# Fitting a minibinder to adenylate kinase

A protein surface that mixes charged side chains with glycines and hydrophobic patches poses an awkward problem. A binder has to cover the greasy parts without stranding a charge, and every ion pair it makes must compete with water. Our site, on an adenylate kinase from the Parcubacteria group, is such a surface.

Target sequence: MNDKRYNIVFIGRSGCGKGTQAELLKTLLEKRDGAGNILYVYTGARLRELAGHSEFFTARLLDKKSLKSGELTPNSLAIWACTTEFIHGVTENNHIIVDGSPRAALEAEALDEMFDFLERNNLFHIWLNVSEEWANARMEERGRSDDSPESIRHRLAYYERDVVPAIEFYKKDKKHKFVEINGEQSIEKVHEDIVKAVGL

Starting binder, 88 residues: LMDRLRELLAGGPADADEFAALVMAAFREAMDGDPDDYDAPRQERLRREFEEFMGLVLERGPDFEFLARRFKGDPEFREYLERLRRRR

Folding the sequences together gives this model.
Amino acid sequence: MNDKRYNIVFIGRSGCGKGTQAELLKTLLEKRDGAGNILYVYTGARLRELAGHSEFFTARLLDKKSLKSGELTPNSLAIWACTTEFIHGVTENNHIIVDGSPRAALEAEALDEMFDFLERNNLFHIWLNVSEEWANARMEERGRSDDSPESIRHRLAYYERDVVPAIEFYKKDKKHKFVEINGEQSIEKVHEDIVKAVGL
Amino acid sequence: LMDRLRELLAGGPADADEFAALVMAAFREAMDGDPDDYDAPRQERLRREFEEFMGLVLERGPDFEFLARRFKGDPEFREYLERLRRRR
């Protein structure tokens, strides 16, 4: 056995299938190494949990500005959410799969710093690359929802402004393993490509 | 994802672990959504589609009892399944 601990970070457009692929990879690792040895980090769930604590002013603003009106969650809250999951769930021996973070370059930097602190050397940054047209078709029942051009513009601006710089940060990082996967394939083929790329 | 799950249900999934993973992925998508790209009508539609799908799974009986066993350690999914069964 070469390395017992996998560390997987997914990045890509909303609608690219990150959650689907993360669950498939989680299941593969559970089958190999047992269900108790995987930490699945889903940053969005902790942010929604915080937003439910209306006794906190910050939680009420998060709910109003980000979760209900679509404004981007501040980097510091996203980092807090992801870091808190790590603090509570990382063990000496478990695998880590991160879904829903990073969504910006600052988050990507902070996340890699945390992996380095935890002495996690087998870290893969997986970019699930899909076009906006592909992603939109998967997110909408009609696949032709032109009735919300403001929503389309917001997703375009968000991806280009925040997510692309995070992908570029990972591409330039020579310390860890950057992997581009064509996401415009069947679920099974994408999974096979990921498994091959990470050596599973 | 839901289209693929419906195909697998109709044809009988060859890999129980893969099917279970896809069911969990669909569950997360239907229940959690994306906070940075939230759209309430789309989210409600996804939730409804997933519930309809799970209804078909539960009607298939023993062939899909492995889902309950596979995810008995997931309290959120287990509670969801119990609510769905009580409505039926």
């Amino acid at each position: 056995m070469n390395d017992k601990r996998y560390n997987i970070v997914f990045i890509g457009r909303s609608g690219c299938g990150k959650g689907t692929q993360a669950e498939l990879l989680k299941t593969l690792l559970e089958k190999r190494d047992g269900a108790g040895n995987i930490l699945y980090v889903y940053t969005g769930a902790r942010l929604r949990e915080l937003a439910g604590h209306s006794e906190f002013f910050t939680a009420r603003l998060l709910d109003k500005k980000s979760l209900k009106s679509g404004e981007l969650t501040p980097n510091s809250l996203a980092i807090w959410a992801c870091t808190t999951e790590f603090i509570h769930g990382v063990t000496e021996n478990n695998h880590i799969i991160v879904d829903g973070s990073p969504r910006a370059a600052l988050e990507a930097e902070a996340l890699d710093e945390m992996f380095d602190f935890l002495e996690r050397n087998n870290l893969f940054h997986i970019w699930l690359n899909v076009s906006e047209e592909w992603a939109n078709a998967r997110m909408e029942e009609r696949g032709r929802s032109d009735d919300s051009p403001e929503s389309i513009r917001h997703r375009l601006a968000y991806y280009e402004r925040d997510v692309v710089p995070a992908i570029e940060f990972y591409k330039k990082d020579k310390k860890h393993k950057f992997v581009e996967i064509n996401g415009e394939q069947s679920i099974e083929k994408v999974h096979e490509d990921i498994v091959k790329a990470v050596g599973l | 994802l839901m289209d693929r799950l419906r195909e697998l249900l109709a044809g009988g999934p060859a890999d129980a672990d893969e099917f279970a993973a896809l069911v969990m992925a669909a569950f997360r998508e239907a229940m959690d959504g994306d906070p940075d790209d939230y759209d309430a009508p789309r989210q409600e539609r996804l939730r409804r589609e997933f519930e309809e799908f799970m209804g078909l799974v539960l009607e298939r009986g023993p062939d899909f009892e492995f889902l309950a066993r596979r995810f008995k350690g997931d309290p959120e999914f287990r509670e969801y399944l119990e609510r769905l069964r009580r409505r039926r």

All structures and binding effects here come from computation, and none from measurement. Each trial edits the binder and is compared with the baseline, the best design so far.

## Helix 2 and its neighbours

If we introduce p.Arg4Met + p.Leu22Tyr + p.Met24Lys, the prediction is looser binding. Binder Met4 still touches target Ile187, but cannot keep arginine's salt bridge to target Glu188. Binder Tyr22 reaches beyond target Leu24 to Thr20 and Ile187, while Lys24 rests on target Glu23 as methionine did. The pose shifts, and binder Asp36 loses its hydrogen bond to target Thr73. The lost polar contacts may outweigh the extra packing, and the baseline stays.

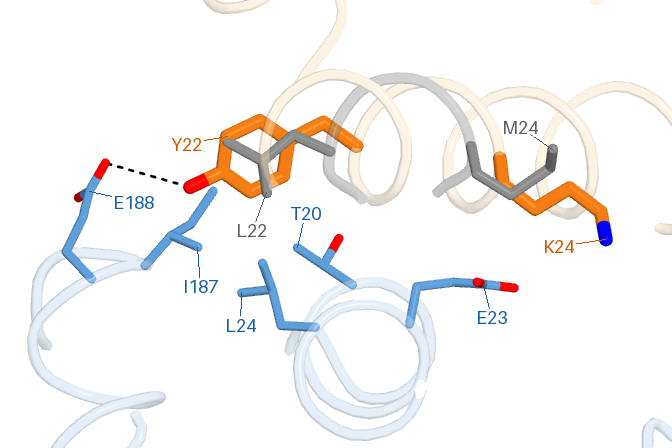
p.Leu22Tyr + p.Met24Lys near target Thr20, Glu23, Leu24, Ile187 and Glu188, with old side chains gray, new ones orange and target residues blue. Dashes in these pictures mark polar contacts in a single prediction; a bond that most other predictions lack is treated as absent in the text.

Following p.Arg4Lys + p.Ala25Asp + p.Arg28Ser, the binder is predicted to bind far more weakly. No reliable pose emerges, so we have only the old contacts to read. Binder Arg4 pairs with target Glu188, Arg28 grazes target Glu23, and Ala25 sits against target Thr20 and Glu23. Putting aspartate beside that glutamate while removing a nearby positive charge could well cause repulsion.

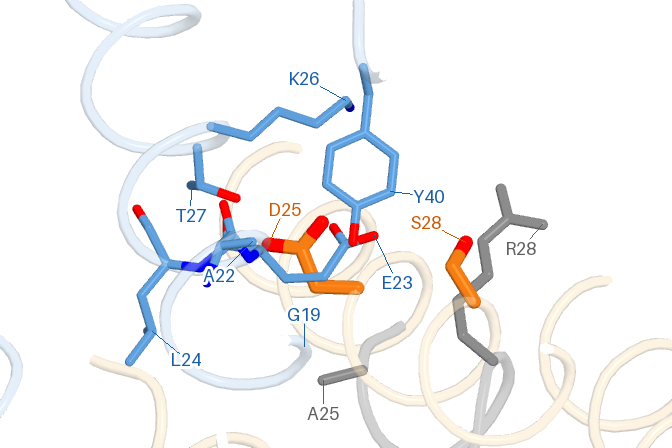
p.Ala25Asp + p.Arg28Ser laid onto the baseline pose, near target Gly19, Glu23, Leu24 and Tyr40.

The p.Glu18Ala + p.Ala25Asp + p.Arg42Phe variant is expected to lose much of its affinity. It too has no dependable pose. Two edits remove like-charge pairings: binder Glu18 near target Glu188, and binder Arg42 near target Arg155. That leaves the recurring Asp25 as the natural suspect, though it is not tested alone.

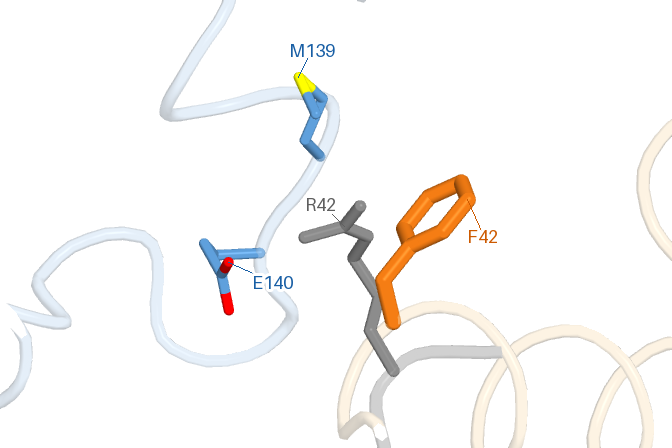
p.Arg42Phe laid onto the baseline pose, with target Met139 and Glu140.

## Around the target's Tyr42

For the p.Asp32Phe + p.Asp36Phe variant, the modelled interface binds about the same. The binder gives up salt bridges to target Arg48 and Arg103, along with the hydrogen bond to Thr73. In exchange, Phe32 lies against target Tyr42 and Ala45, with a backbone hydrogen bond to Arg48, and Phe36 meets target Thr73, Ala78, Arg103 and Tyr158. Aromatic packing seems roughly to repay the lost polar bonds, but the baseline is unchanged.

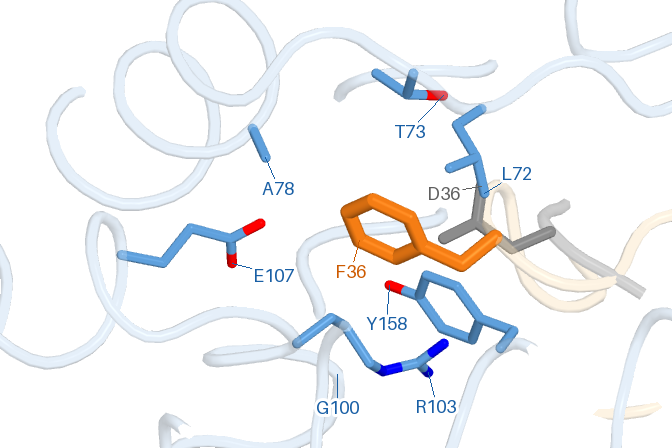
p.Asp36Phe among target Leu72, Thr73, Ala78, Arg103 and Tyr158.

The p.Asp32Tyr + p.Ala40Pro variant is predicted to leave the binder better able to bind. Binder Tyr32 trades the Arg48 salt bridge for a ring spread across target Tyr42, Gly44, Ala45 and Arg48. Small residues such as glycine and alanine leave room for a flat side chain. Binder Pro40 touches target Lys68, where alanine had no lasting partner.

The pose shifts as well: binder Arg4 leaves target Ile187 and Glu188, while binder Glu18 and Leu22 settle onto Ile187. Either edit could be responsible, and both enter the new baseline.

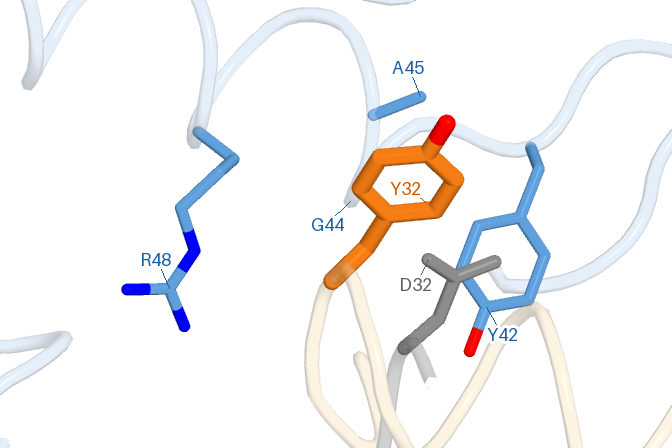
p.Asp32Tyr beside target Tyr42, Gly44, Ala45 and Arg48.

Per the model, binding after p.Arg28Phe + p.Arg70Tyr moves sharply downward. In the current baseline, binder Arg28 forms a salt bridge with target Glu23 and lies along target Tyr40 and Tyr42, whereas binder Arg70 only brushes target Thr27. The variant has no trustworthy pose. Phenylalanine might suit the tyrosines, but it offers the glutamate nothing.

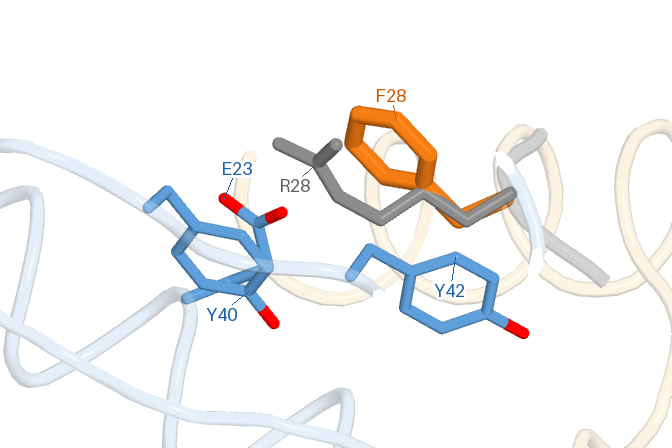
p.Arg28Phe laid onto the baseline pose, with target Glu23, Tyr40 and Tyr42.

If we introduce p.Ala25Val + p.Tyr32Phe + p.Asp74Val, we see tighter predicted binding. Binder Val25 covers target Thr20 as well as Gly19, and Phe32 keeps the contacts with target Tyr42, Ala45 and Arg48. Removing binder Asp74 sacrifices a salt bridge to target Lys26, but also takes an acid away from target Glu23 and Glu30. Fuller packing and less repulsion are both plausible explanations. All three edits carry forward.

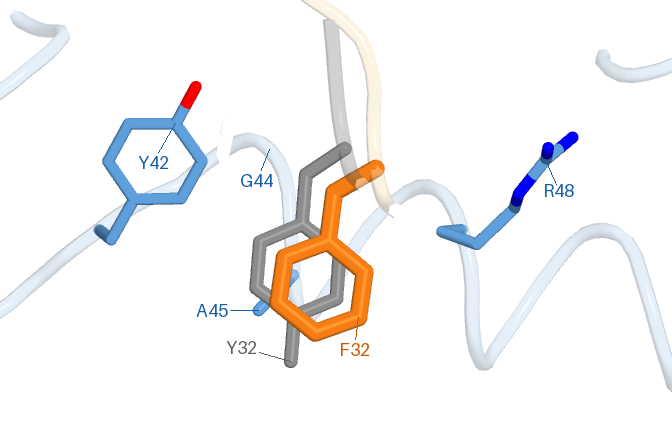
p.Tyr32Phe with target Tyr42, Gly44, Ala45 and Arg48.

## Facing the target's Glu23 and Leu24

Following p.Glu18Asp + p.Arg28Glu + p.Pro40Ile, computed binding is much weaker. The pose becomes uncertain. The edits disturb binder Glu18 on target Ile187 and binder Pro40 on target Lys68 and Ser69. The charge reversal at binder position 28 looks most damaging, since it would put an acid opposite target Glu23.

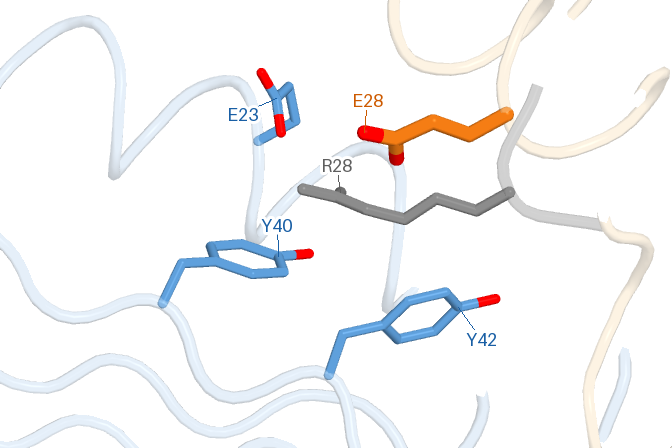
p.Arg28Glu with target Glu23, Tyr40 and Tyr42.

The p.Ala21Arg + p.Arg28Val variant is predicted to suffer a large loss of affinity. Again, no convincing complex forms. Binder Ala21 sits against target Leu24, probably a poor place for a long, charged side chain. Valine at position 28 has neither the reach nor the charge to pair with target Glu23.

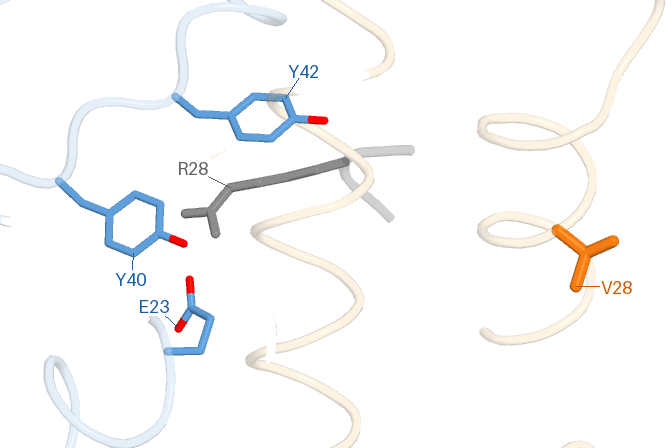
p.Arg28Val laid onto the baseline pose, beside target Glu23, Tyr40 and Tyr42.

For the p.Asp17Pro + p.Ala21Glu + p.Arg28Ile variant, the interface is computed to bind far worse. With no secure pose, the cause is hard to assign. Proline cannot keep binder Asp17's salt bridge to target Lys31, glutamate would bring charge against target Leu24, and isoleucine cannot replace Arg28's ion pair.

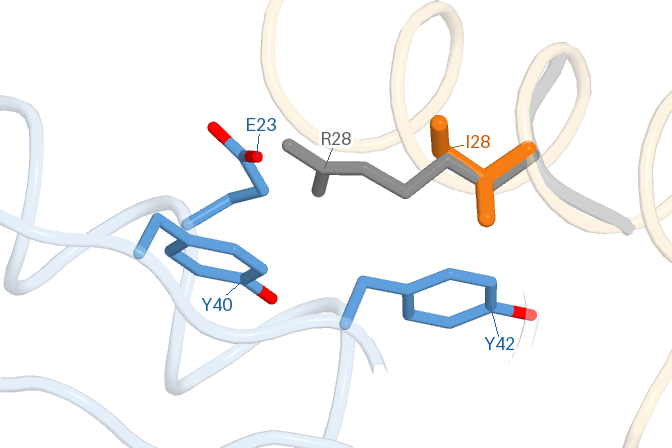
p.Arg28Ile laid onto the baseline pose, near target Glu23, Tyr40 and Tyr42.

## The loop between helices 2 and 3

The p.Asp36Glu + p.Arg42Gln + p.Pro62Glu variant should, by prediction, leave the binder better able to bind. In the baseline, binder Asp36 now pairs with target Lys18. The longer Glu36 keeps that bridge, hydrogen-bonds to the backbone of target Gly100 and packs against Arg103, although it also approaches the acidic Asp99. Binder Gln42 removes a positive charge from beside target Arg142 and Arg155, and position 62 stays clear of the target. Extra reach and relieved repulsion may both help, and this becomes the baseline.

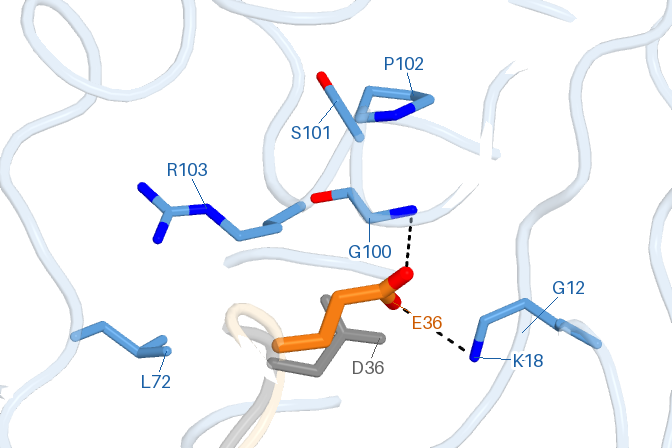
p.Asp36Glu among target Gly12, Lys18, Gly100 and Arg103.

Per the model, binding after p.Pro35Asp + p.Pro40Leu + p.Arg45Lys drops steeply. Binder Asp35 hydrogen-bonds to the backbone of target Gly44, but loses proline's backbone bond to Arg103. Binder Leu40 lets go of target Lys68, Ser69 and Gly70, while position 45 remains marginal. Binder Glu36 also leaves target Gly100. New salt bridges from binder Asp34 to target Arg142 and Arg144 do not compensate, suggesting that the prolines help hold the loop in a useful shape.

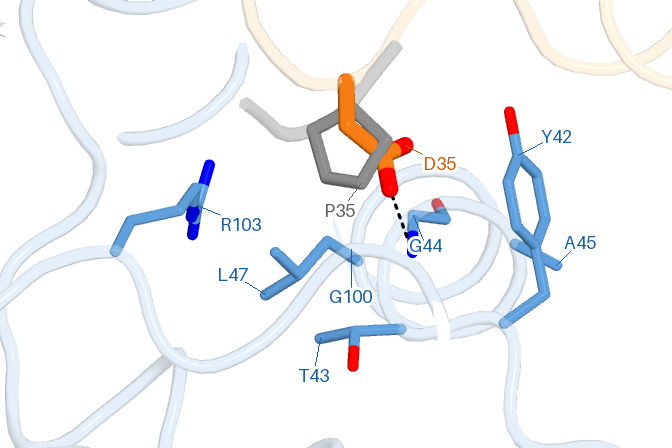
p.Pro35Asp near target Tyr42, Gly44 and Arg103.

If we introduce p.Glu29Asp + p.Gly33Arg + p.Asp37Pro, we should expect much looser binding. Binder Pro37 touches target Tyr158, but forfeits aspartate's hydrogen bond to Ser14 and salt bridge to Arg155. Binder Arg33 loses glycine's backbone bond to target Tyr42, and position 29 loses its faint contacts. The pose shifts, taking binder Pro35 off target Tyr42 and Gly44. The loop appears to have lost its anchors.

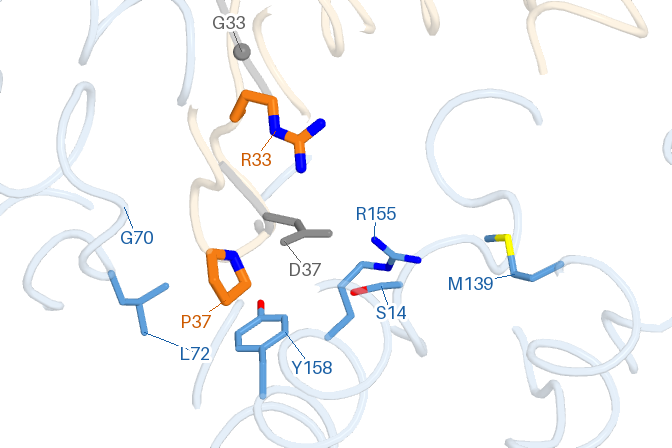
p.Asp37Pro + p.Gly33Arg with target Ser14, Leu72, Arg155 and Tyr158.

Following p.Glu29Gln + p.Gly33Ala + p.Arg45Glu, the modelled binder holds the target more weakly. Binder Gln29 has no steady partner, and Glu45 lands near the like-charged target Asp146. The backbone bond at binder position 33 switches from target Tyr42 to Arg48, and binder Pro35 slides over to target Ser66 and Leu67. Even a methyl group may disturb this turn, though repulsion could also explain the loss.

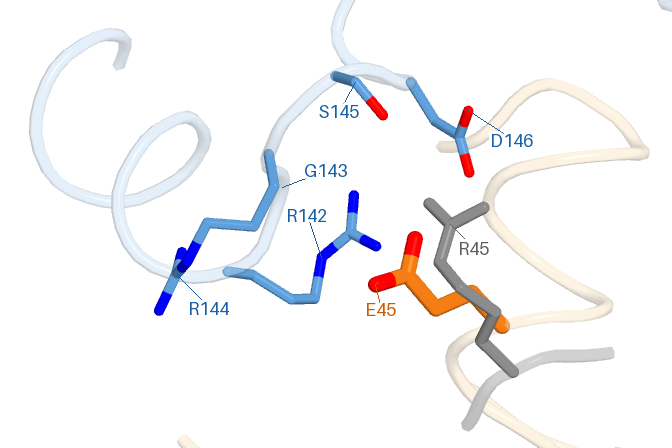
p.Arg45Glu near target Arg142, Gly143, Ser145 and Asp146.

The p.Arg28Pro + p.Glu29Met + p.Asp37Glu variant is expected to lose affinity heavily. It cannot be placed with confidence. Proline removes binder Arg28's salt bridge and probably distorts helix 2. That leaves us unable to judge Met29, or whether binder Glu37 could keep aspartate's bonds to target Ser14 and Arg155.

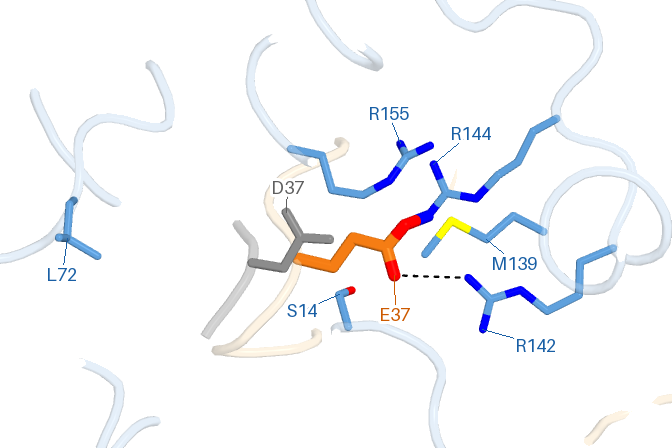
p.Asp37Glu with target Ser14, Arg142, Arg144 and Arg155.

## What this target wants

The best design carries p.Ala25Val + p.Asp32Phe + p.Asp36Glu + p.Ala40Pro + p.Arg42Gln + p.Pro62Glu + p.Asp74Val. It has a confidently modelled interface and is predicted to bind far better than the start.

Final sequence: LMDRLRELLAGGPADADEFAALVMVAFREAMFGDPEDYDPPQQERLRREFEEFMGLVLERGEDFEFLARRFKGVPEFREYLERLRRRR

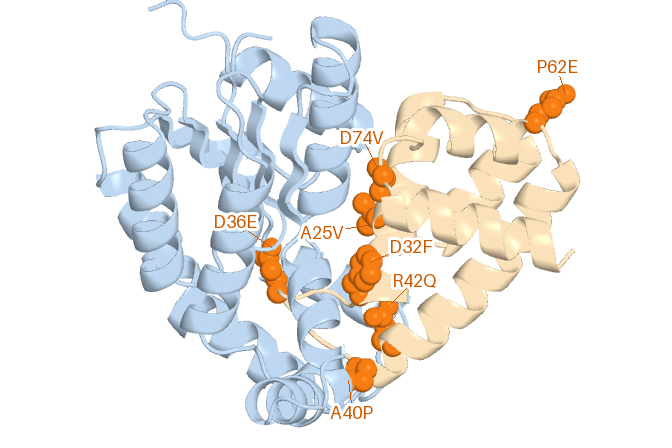
The final complex, with the target pale blue, the binder pale orange and side chains that differ from the start as orange spheres.

Because the edits come in groups, single-position preferences are inferences. Along binder helix 2, the predictions favor compact nonpolar residues: Ala21 against target Leu24, and Val25 against target Gly19 and Thr20. They favor an aromatic ring at binder position 32, over target Tyr42 and Ala45. They also favor keeping binder Arg28 between target Glu23 and the tyrosines, since every variant that replaces it fares far worse.

In and around the loop, the predictions favor binder Gly33, Pro35 and Pro40 for shape, with Glu36 facing target Lys18 and Asp37 facing target Ser14 and Arg155. They argue against charge at binder position 21, acids near target Glu23 or Asp146, positive charge beside target Arg142 and Arg155, and edits that dislodge the loop.